A glutamate on a surface loop is the most distinctive residue of this site on the PPPDE domain of sdu1, a DeSI-like protein from Schizosaccharomyces pombe. The binder is an antibody Fv, and both of its chains gather around that one side chain. Nothing here is measured: the structures are predictions, and every binding outcome is inferred from them.

Target: MKVYINVYDLMPDSPVNKLAWTLGLGIYHTGLVLEGKEYAFGAHEIPGSTGVFATMPRPPLEGCRWRCSIALPNCTLPKPDVDRILIRLSQEFTGLSYSLLERNCNHFTNAAAIELTGSPIPSFLNRISRIGLAFPTITNALL

Starting Fv: VH: QVQLVQSGAEVKKPGASVKVSCKAFGYTSLMSTYHWVRQAPGQGLEWVGWIKMLFGQTNYAQKFQGRVTMTRDTSISTAYMELSRLRSDDTAVYYCARGFLFAQLFGIWGQGTMVTVSS VL: DIQMTQSPSSVSASVGDRVTIACRASESIGSYLNWYQQRPGKAPQLLIYAASNLHSGVPSRFSGSGSGTDFTLTINSLQPEDFATYYCQQYYSSRRTFGGGTKLEIK

Predicted starting complex, target first:
């Protein structure tokens, strides 16, 4: 099964953002595509309910701009095993568990990529959240 | 528990402006999008626009272009909607609703703010 | 902007009845459609998202179906609390639009 990641830029289009893309310092959302469905993770307020959802690939997201698709190794797992992985991740990634720095959409996509293909997503996609965690006093002031 | 609490009712004259606030309590996120929806007495729902908290990007319904300005203050988790050059047909209840960037759900609504425009 | 047309504009029904409300989009919106319930004097509440998924706490007598341009909301075995106005709303476009509403009244 082919697996790839769709990458969306959350920053407004600008010269600053073009530089951020080049340096891998932007703010990104990702979705994992498998068998014609794009799986992503987002926050909501419903207790006990998954934050994982599926759409057609490249959904029309508010103010987001598709940047690229990144191919991952093919998934060689049988369909039942793929379904079990997605169900378990859906139970782990609840909408209330969403955290901008510690459990965001890219953490889900990364976990799914590793379990389905053996490969993580490119590390730059979540770099800004790791920088935020390294400087908590400054980050908390800005947030 | 997440709540959206809006500012109180307003009475305005034609030509004036009104600014309605919507403060979030409980879970908040810079990834949130706040929508404004209005409802004239006895009428249906009408979408006014949205503002994203993170960078303040906005998108307005064509009908309101040039008359509406949405702003936010991330330090107090508050979204604002200002409507200028008020007319009598702007009389409505104005709701804020919270959407999530990736799930696109309006699961949380404010209580509404009645704006009355009369001469 | 994408126009959303609801029909009927009102329906009169009895407790226990099955009611179907239609919503049509002026262009394909995939499955990016929500349904809201609004009781008199109250803010709208999300009922169904992505055409067919029940919001948390919504009774199973509610169901949604459709994709593309034609969508339906079905209420099986109406209860007294279901008498309200129902709105569809597309979120395929960044500029959201609502249907005109369907008022469900007790017969």

Numbering runs sequentially along each chain, with no antibody scheme, and the glutamate is target E62. Each step is compared with the reference, meaning the best design so far.

Step 1. Think of VH F102L as a large downgrade to predicted binding. The CDR-H3 phenylalanine rests against target L10, H29 and F53, while the leucine variant cannot be placed reliably on the target. Losing the ring may matter in this background, but there are no new contacts to check that against.

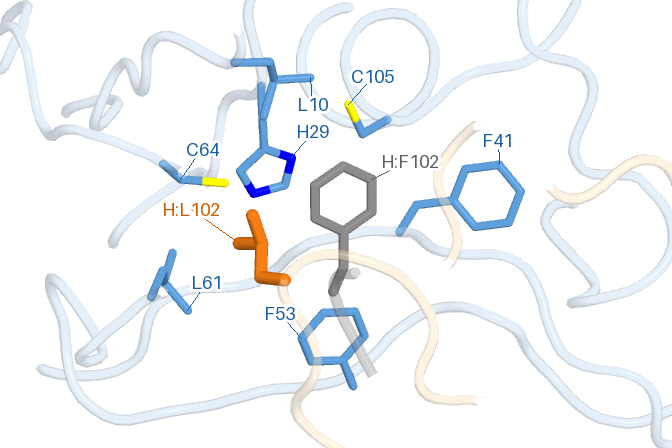
VH F102L near target L10, H29 and F53, with the old side chain gray, the new one orange and target residues blue. Here and below, any dashes link polar atoms that lie close in one sampled model; the discussion ignores those that don't recur across predictions.

Step 2. With VL Y32L, the modelled binder appears to hold on about as tightly. The CDR-L1 tyrosine covers target P59 and P60, and leucine reaches only P59. VH picks up contacts at target E62 and G63, which may compensate. The start remains the reference.

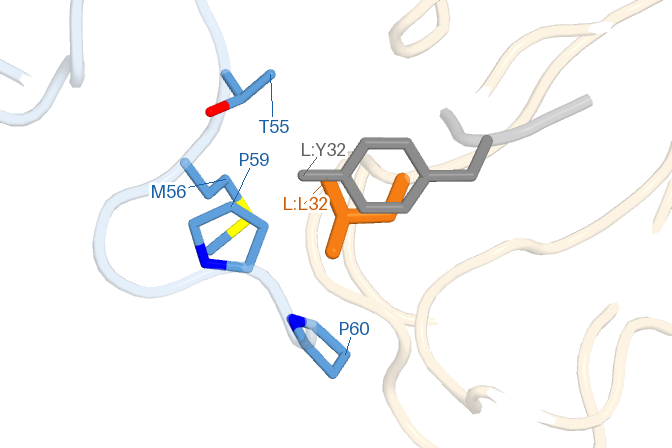
VL Y32L beside target M56, P59 and P60.

Step 3. VH Y27F is expected to leave binding as is. Either ring sits against target A43 from CDR-H1, suggesting that the hydroxyl adds little here. Tyrosine stays.

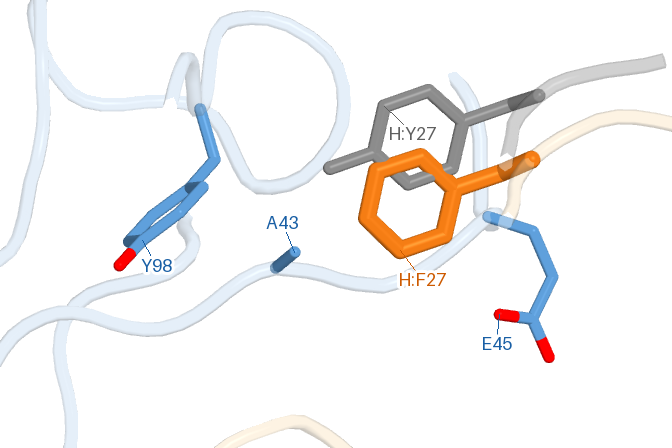
VH Y27F with target A43, E45 and Y98.

Step 4. Think of VH F102L / VL S94D as a large predicted upgrade, and the new reference. Leucine settles among target H29, A40, F41, G42 and F53. In CDR-L3, where serine had no lasting contact, aspartate hydrogen bonds to the backbone of target G63.

Only VL S94D separates this variant from step 1, so it makes the difference when leucine is present, perhaps by anchoring the glutamate's loop. That does not tell you whether leucine beats phenylalanine once the aspartate is there.

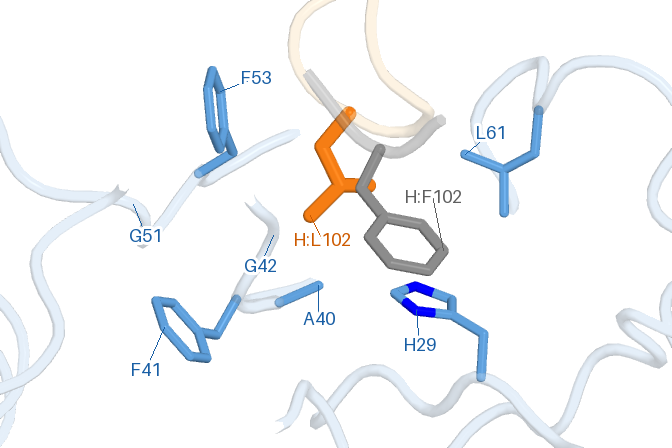
VH F102L among target H29, A40, F41, G42 and F53.

Step 5. With VH K52H, the binder is predicted to bind far less tightly. The CDR-H2 lysine donates a hydrogen bond to the backbone of target E62. Histidine is shorter and mostly uncharged, so it may miss that bond, though the variant gives no trustworthy structure to inspect. Lysine stays.

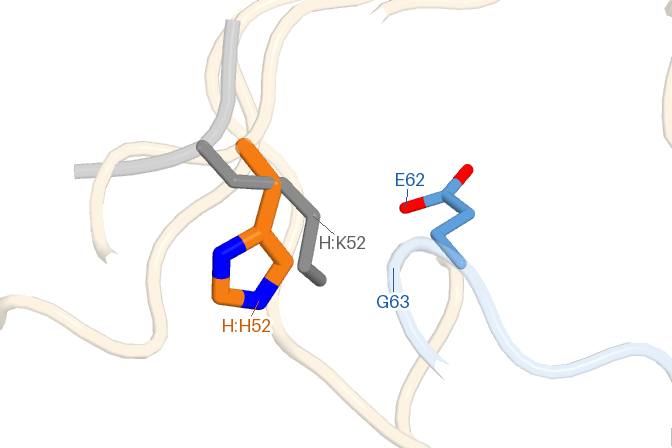
VH K52H next to target E62 and G63.

Step 6. VH F100M is expected to weaken binding sharply and is dropped. Phenylalanine lies along target A43, H44 and E45, whereas methionine loses E45. A flat, rigid ring probably supports this loop better than a flexible chain does.

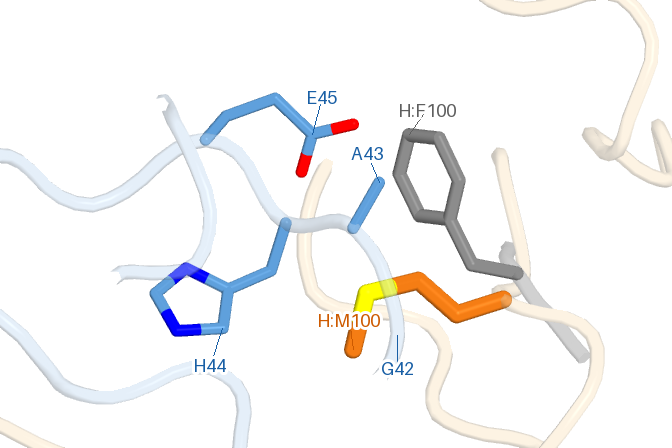
VH F100M against target A43, H44 and E45.

Step 7. Think of VH K52R as neutral for predicted binding. Arginine keeps the backbone bond to target E62 and adds packing and a salt bridge there. A long, positive donor seems to be enough, with the extra contacts bringing no clear benefit. The reference keeps lysine.

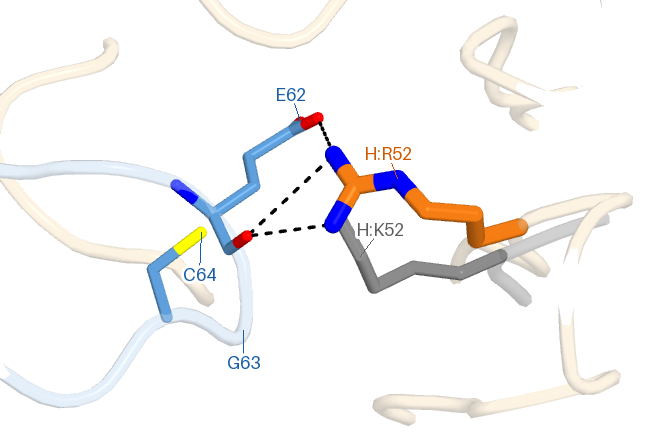
VH K52R with target E62, G63 and C64.

Step 8. With VH S29N / VH F100Y / VH A103P / VL G30Y, computed binding appears about as tight as before. In VH, N29 meets target Y98, Y100 adds a hydrogen bond to target E45, and P103 reaches target H44 as well as F53. VL Y30 finds target M56. Losses elsewhere, including VH W50 on target E62 and VH L102 on target H29, may offset these gains. The set is not carried forward.

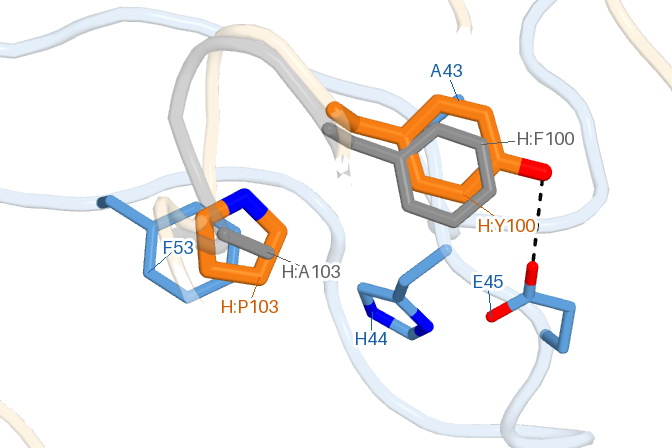
VH F100Y / VH A103P with target A43, H44, E45 and F53.

Step 9. VH L102I is expected to make little difference to binding. Isoleucine holds on to target H29, G42 and F53 but gives up A40 and F41. The pocket apparently accepts either branching pattern in this background, and leucine stays.

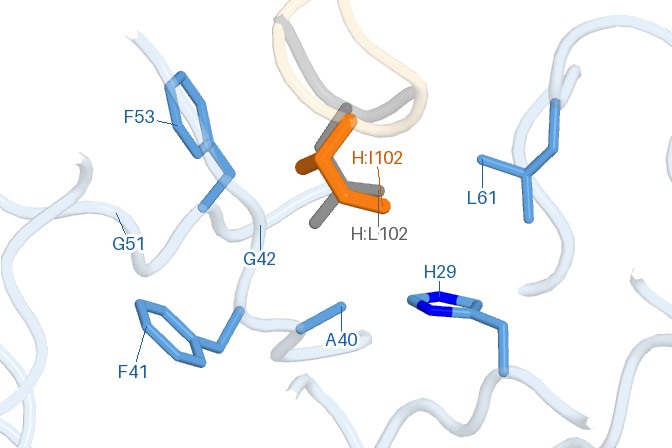
VH L102I among target H29, A40, F41, G42 and F53.

Step 10. Think of VH Q104F as a large downgrade in the prediction. Glutamine hydrogen bonds to the backbone of target P60 and leans on E62. Phenylalanine instead meets target F53 and makes a main-chain bond with A43, while VH F55 comes off target M11 and P12. Replacing a polar anchor with a bulky ring seems to shift the whole fit, so glutamine stays.

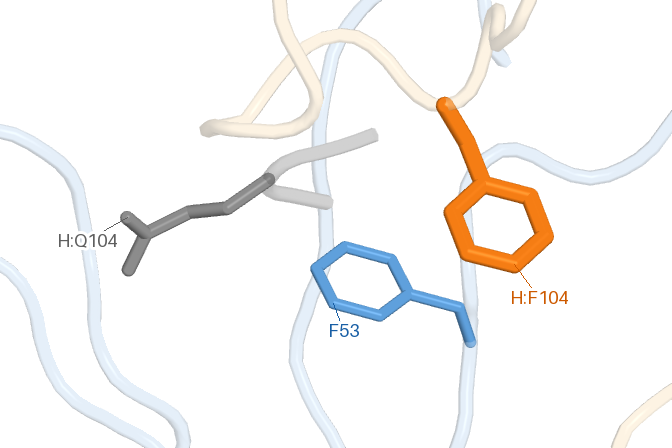
VH Q104F near target F53, with the old binder overlaid on the new pose.

Step 11. With VL R96K, the modelled binder appears to bind slightly more tightly and becomes the reference. Both CDR-L3 side chains lie against target E62 and form a salt bridge with it, so the contacts do not explain the small gain.

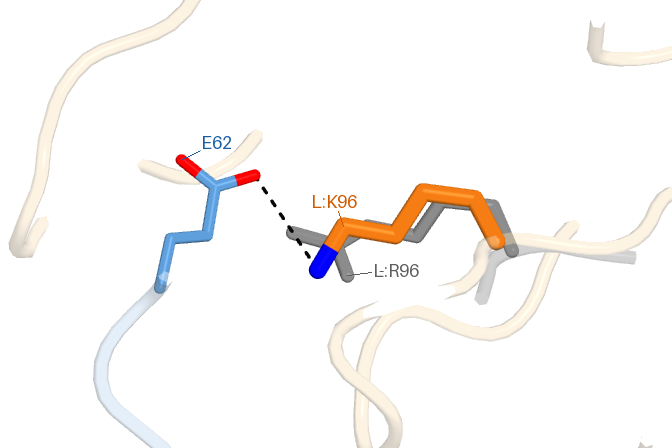
VL R96K beside target E62.

Step 12. VH F100Y / VH L105Y / VL G30Y / VL K96R is expected to improve binding, and the whole set goes forward. VH Y100 keeps the ring contacts and hydrogen bonds to target E45. VL Y30 covers target M56, where glycine offered no stable contact. VH Y105 only grazes target H44 and I46, and the restored VL R96 keeps the salt bridge to target E62.

No single swap can take the credit. Notice that VH F100Y and VL G30Y also belong to the neutral set in step 8, so the accompanying swaps seem to matter.

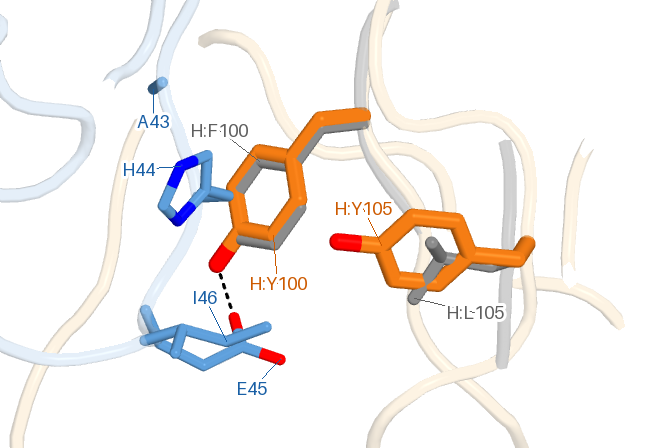
VH F100Y / VH L105Y along target A43, H44, E45 and I46.

Step 13. Think of VH A103Y as a neutral swap for computed binding. Alanine touches only target F53. Tyrosine adds target H44 and G51, plus hydrogen bonds to the backbone from T50 to V52. However, VH R98 loses its salt bridge to target E45 and VH L102 leaves target F53, so this looks like an even trade. Alanine stays.

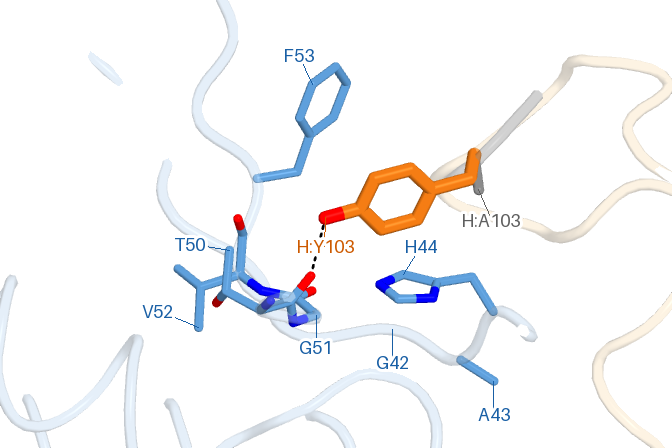
VH A103Y with target H44, T50, G51, V52 and F53.

Step 14. With VH Y100N / VL Y30V / VL Y32W / VL H55I, the binder is predicted to bind far less tightly, and the reference stands. VH N100 only skims the loop around target H44 and loses the bond to E45. VL V30 hardly reaches target M56, and VL I55 lets go of target I46, although VL W32 adds target P59. The loss of the ring at VH 100 echoes step 6, but the blame cannot be assigned to one swap.

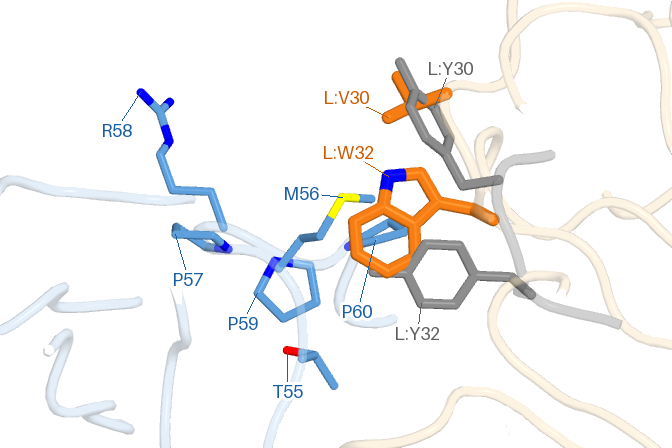
VL Y32W / VL Y30V near target M56, P59 and P60.

Step 15. VH G99S is expected to improve binding slightly and is kept. Glycine makes no consistent contact, while serine hydrogen bonds to target E62. A small hydroxyl plausibly gives the carboxylate another partner without crowding its neighbours.

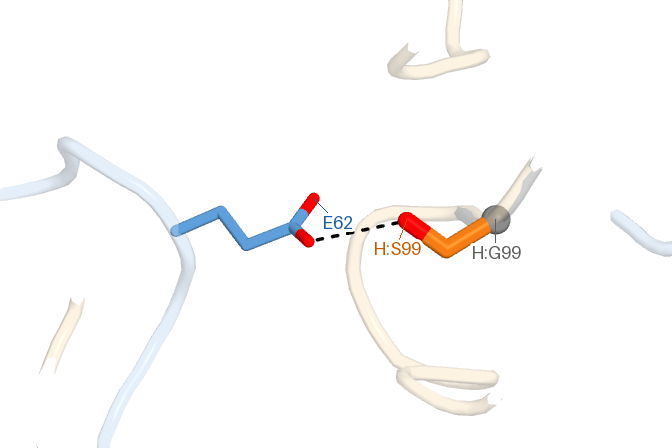
VH G99S beside target E62.

Step 16. Think of VH S29N / VH K52S / VH F55G / VH A103P as a predicted downgrade. VH S52 loses the backbone bond to target E62. VH G55 just brushes target M11 and P12, where phenylalanine covered those along with L10 and I27. VH N29 sits closer against target A43, and VH P103 keeps target F53. The CDR-H2 losses are the likeliest cause, though neither is tested alone, and the set is dropped.

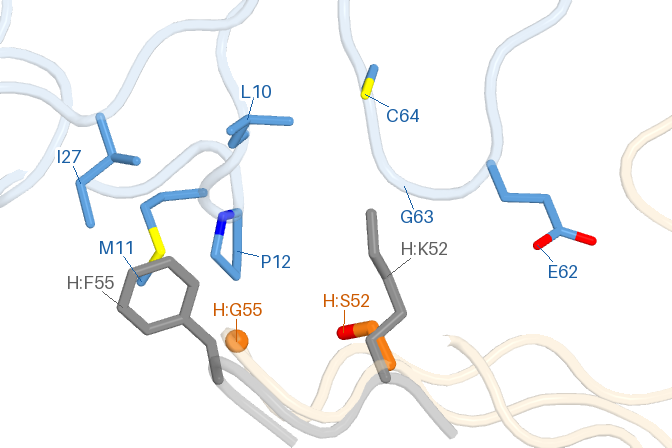
VH F55G / VH K52S with target L10, M11, P12, I27 and E62.

The best design overall is the one from step 15, predicted to bind far better than the start and with a confidently modelled interface. It carries VH G99S / F100Y / F102L / L105Y and VL G30Y / S94D.

Final Fv: VH: QVQLVQSGAEVKKPGASVKVSCKAFGYTSLMSTYHWVRQAPGQGLEWVGWIKMLFGQTNYAQKFQGRVTMTRDTSISTAYMELSRLRSDDTAVYYCARSYLLAQYFGIWGQGTMVTVSS VL: DIQMTQSPSSVSASVGDRVTIACRASESIYSYLNWYQQRPGKAPQLLIYAASNLHSGVPSRFSGSGSGTDFTLTINSLQPEDFATYYCQQYYSDRRTFGGGTKLEIK

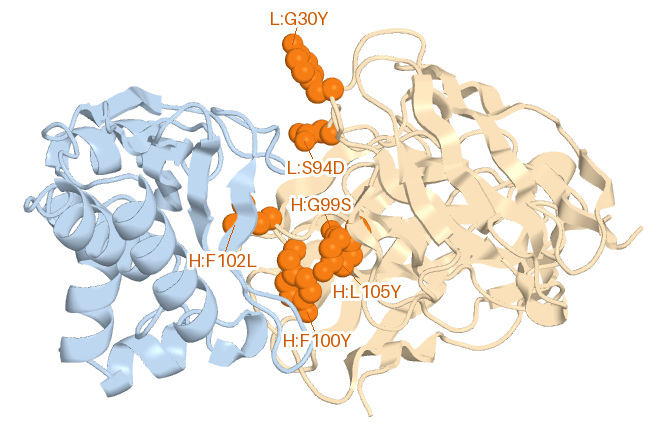
The whole final complex, with the target pale blue, the binder pale orange and side chains that differ from the start as orange spheres.

So what does this target want? The predictions favor surrounding target E62 with hydrogen bond donors and positive charge: VH T33, H35 and S99 for the bonds, and arginine or lysine at VL 96 for the salt bridge. They also favor holding that loop by its backbone, with lysine or arginine at VH 52 for target E62, glutamine at VH 104 for target P60, and aspartate at VL 94 for target G63.

Around this polar centre, they favor an aromatic ring at VH 100 along target A43 to E45. Leucine or isoleucine at VH 102 suits the pocket by target H29 and F53 when VL D94 is present. Rings at VH 55 and VL 30 cover the target's M11 patch and M56 respectively, though the evidence for both comes from grouped swaps.

The predictions argue against shortening VH 52, removing the ring at VH 100 or putting phenylalanine at VH 104. They also give little reward for new contacts that come at the expense of existing ones.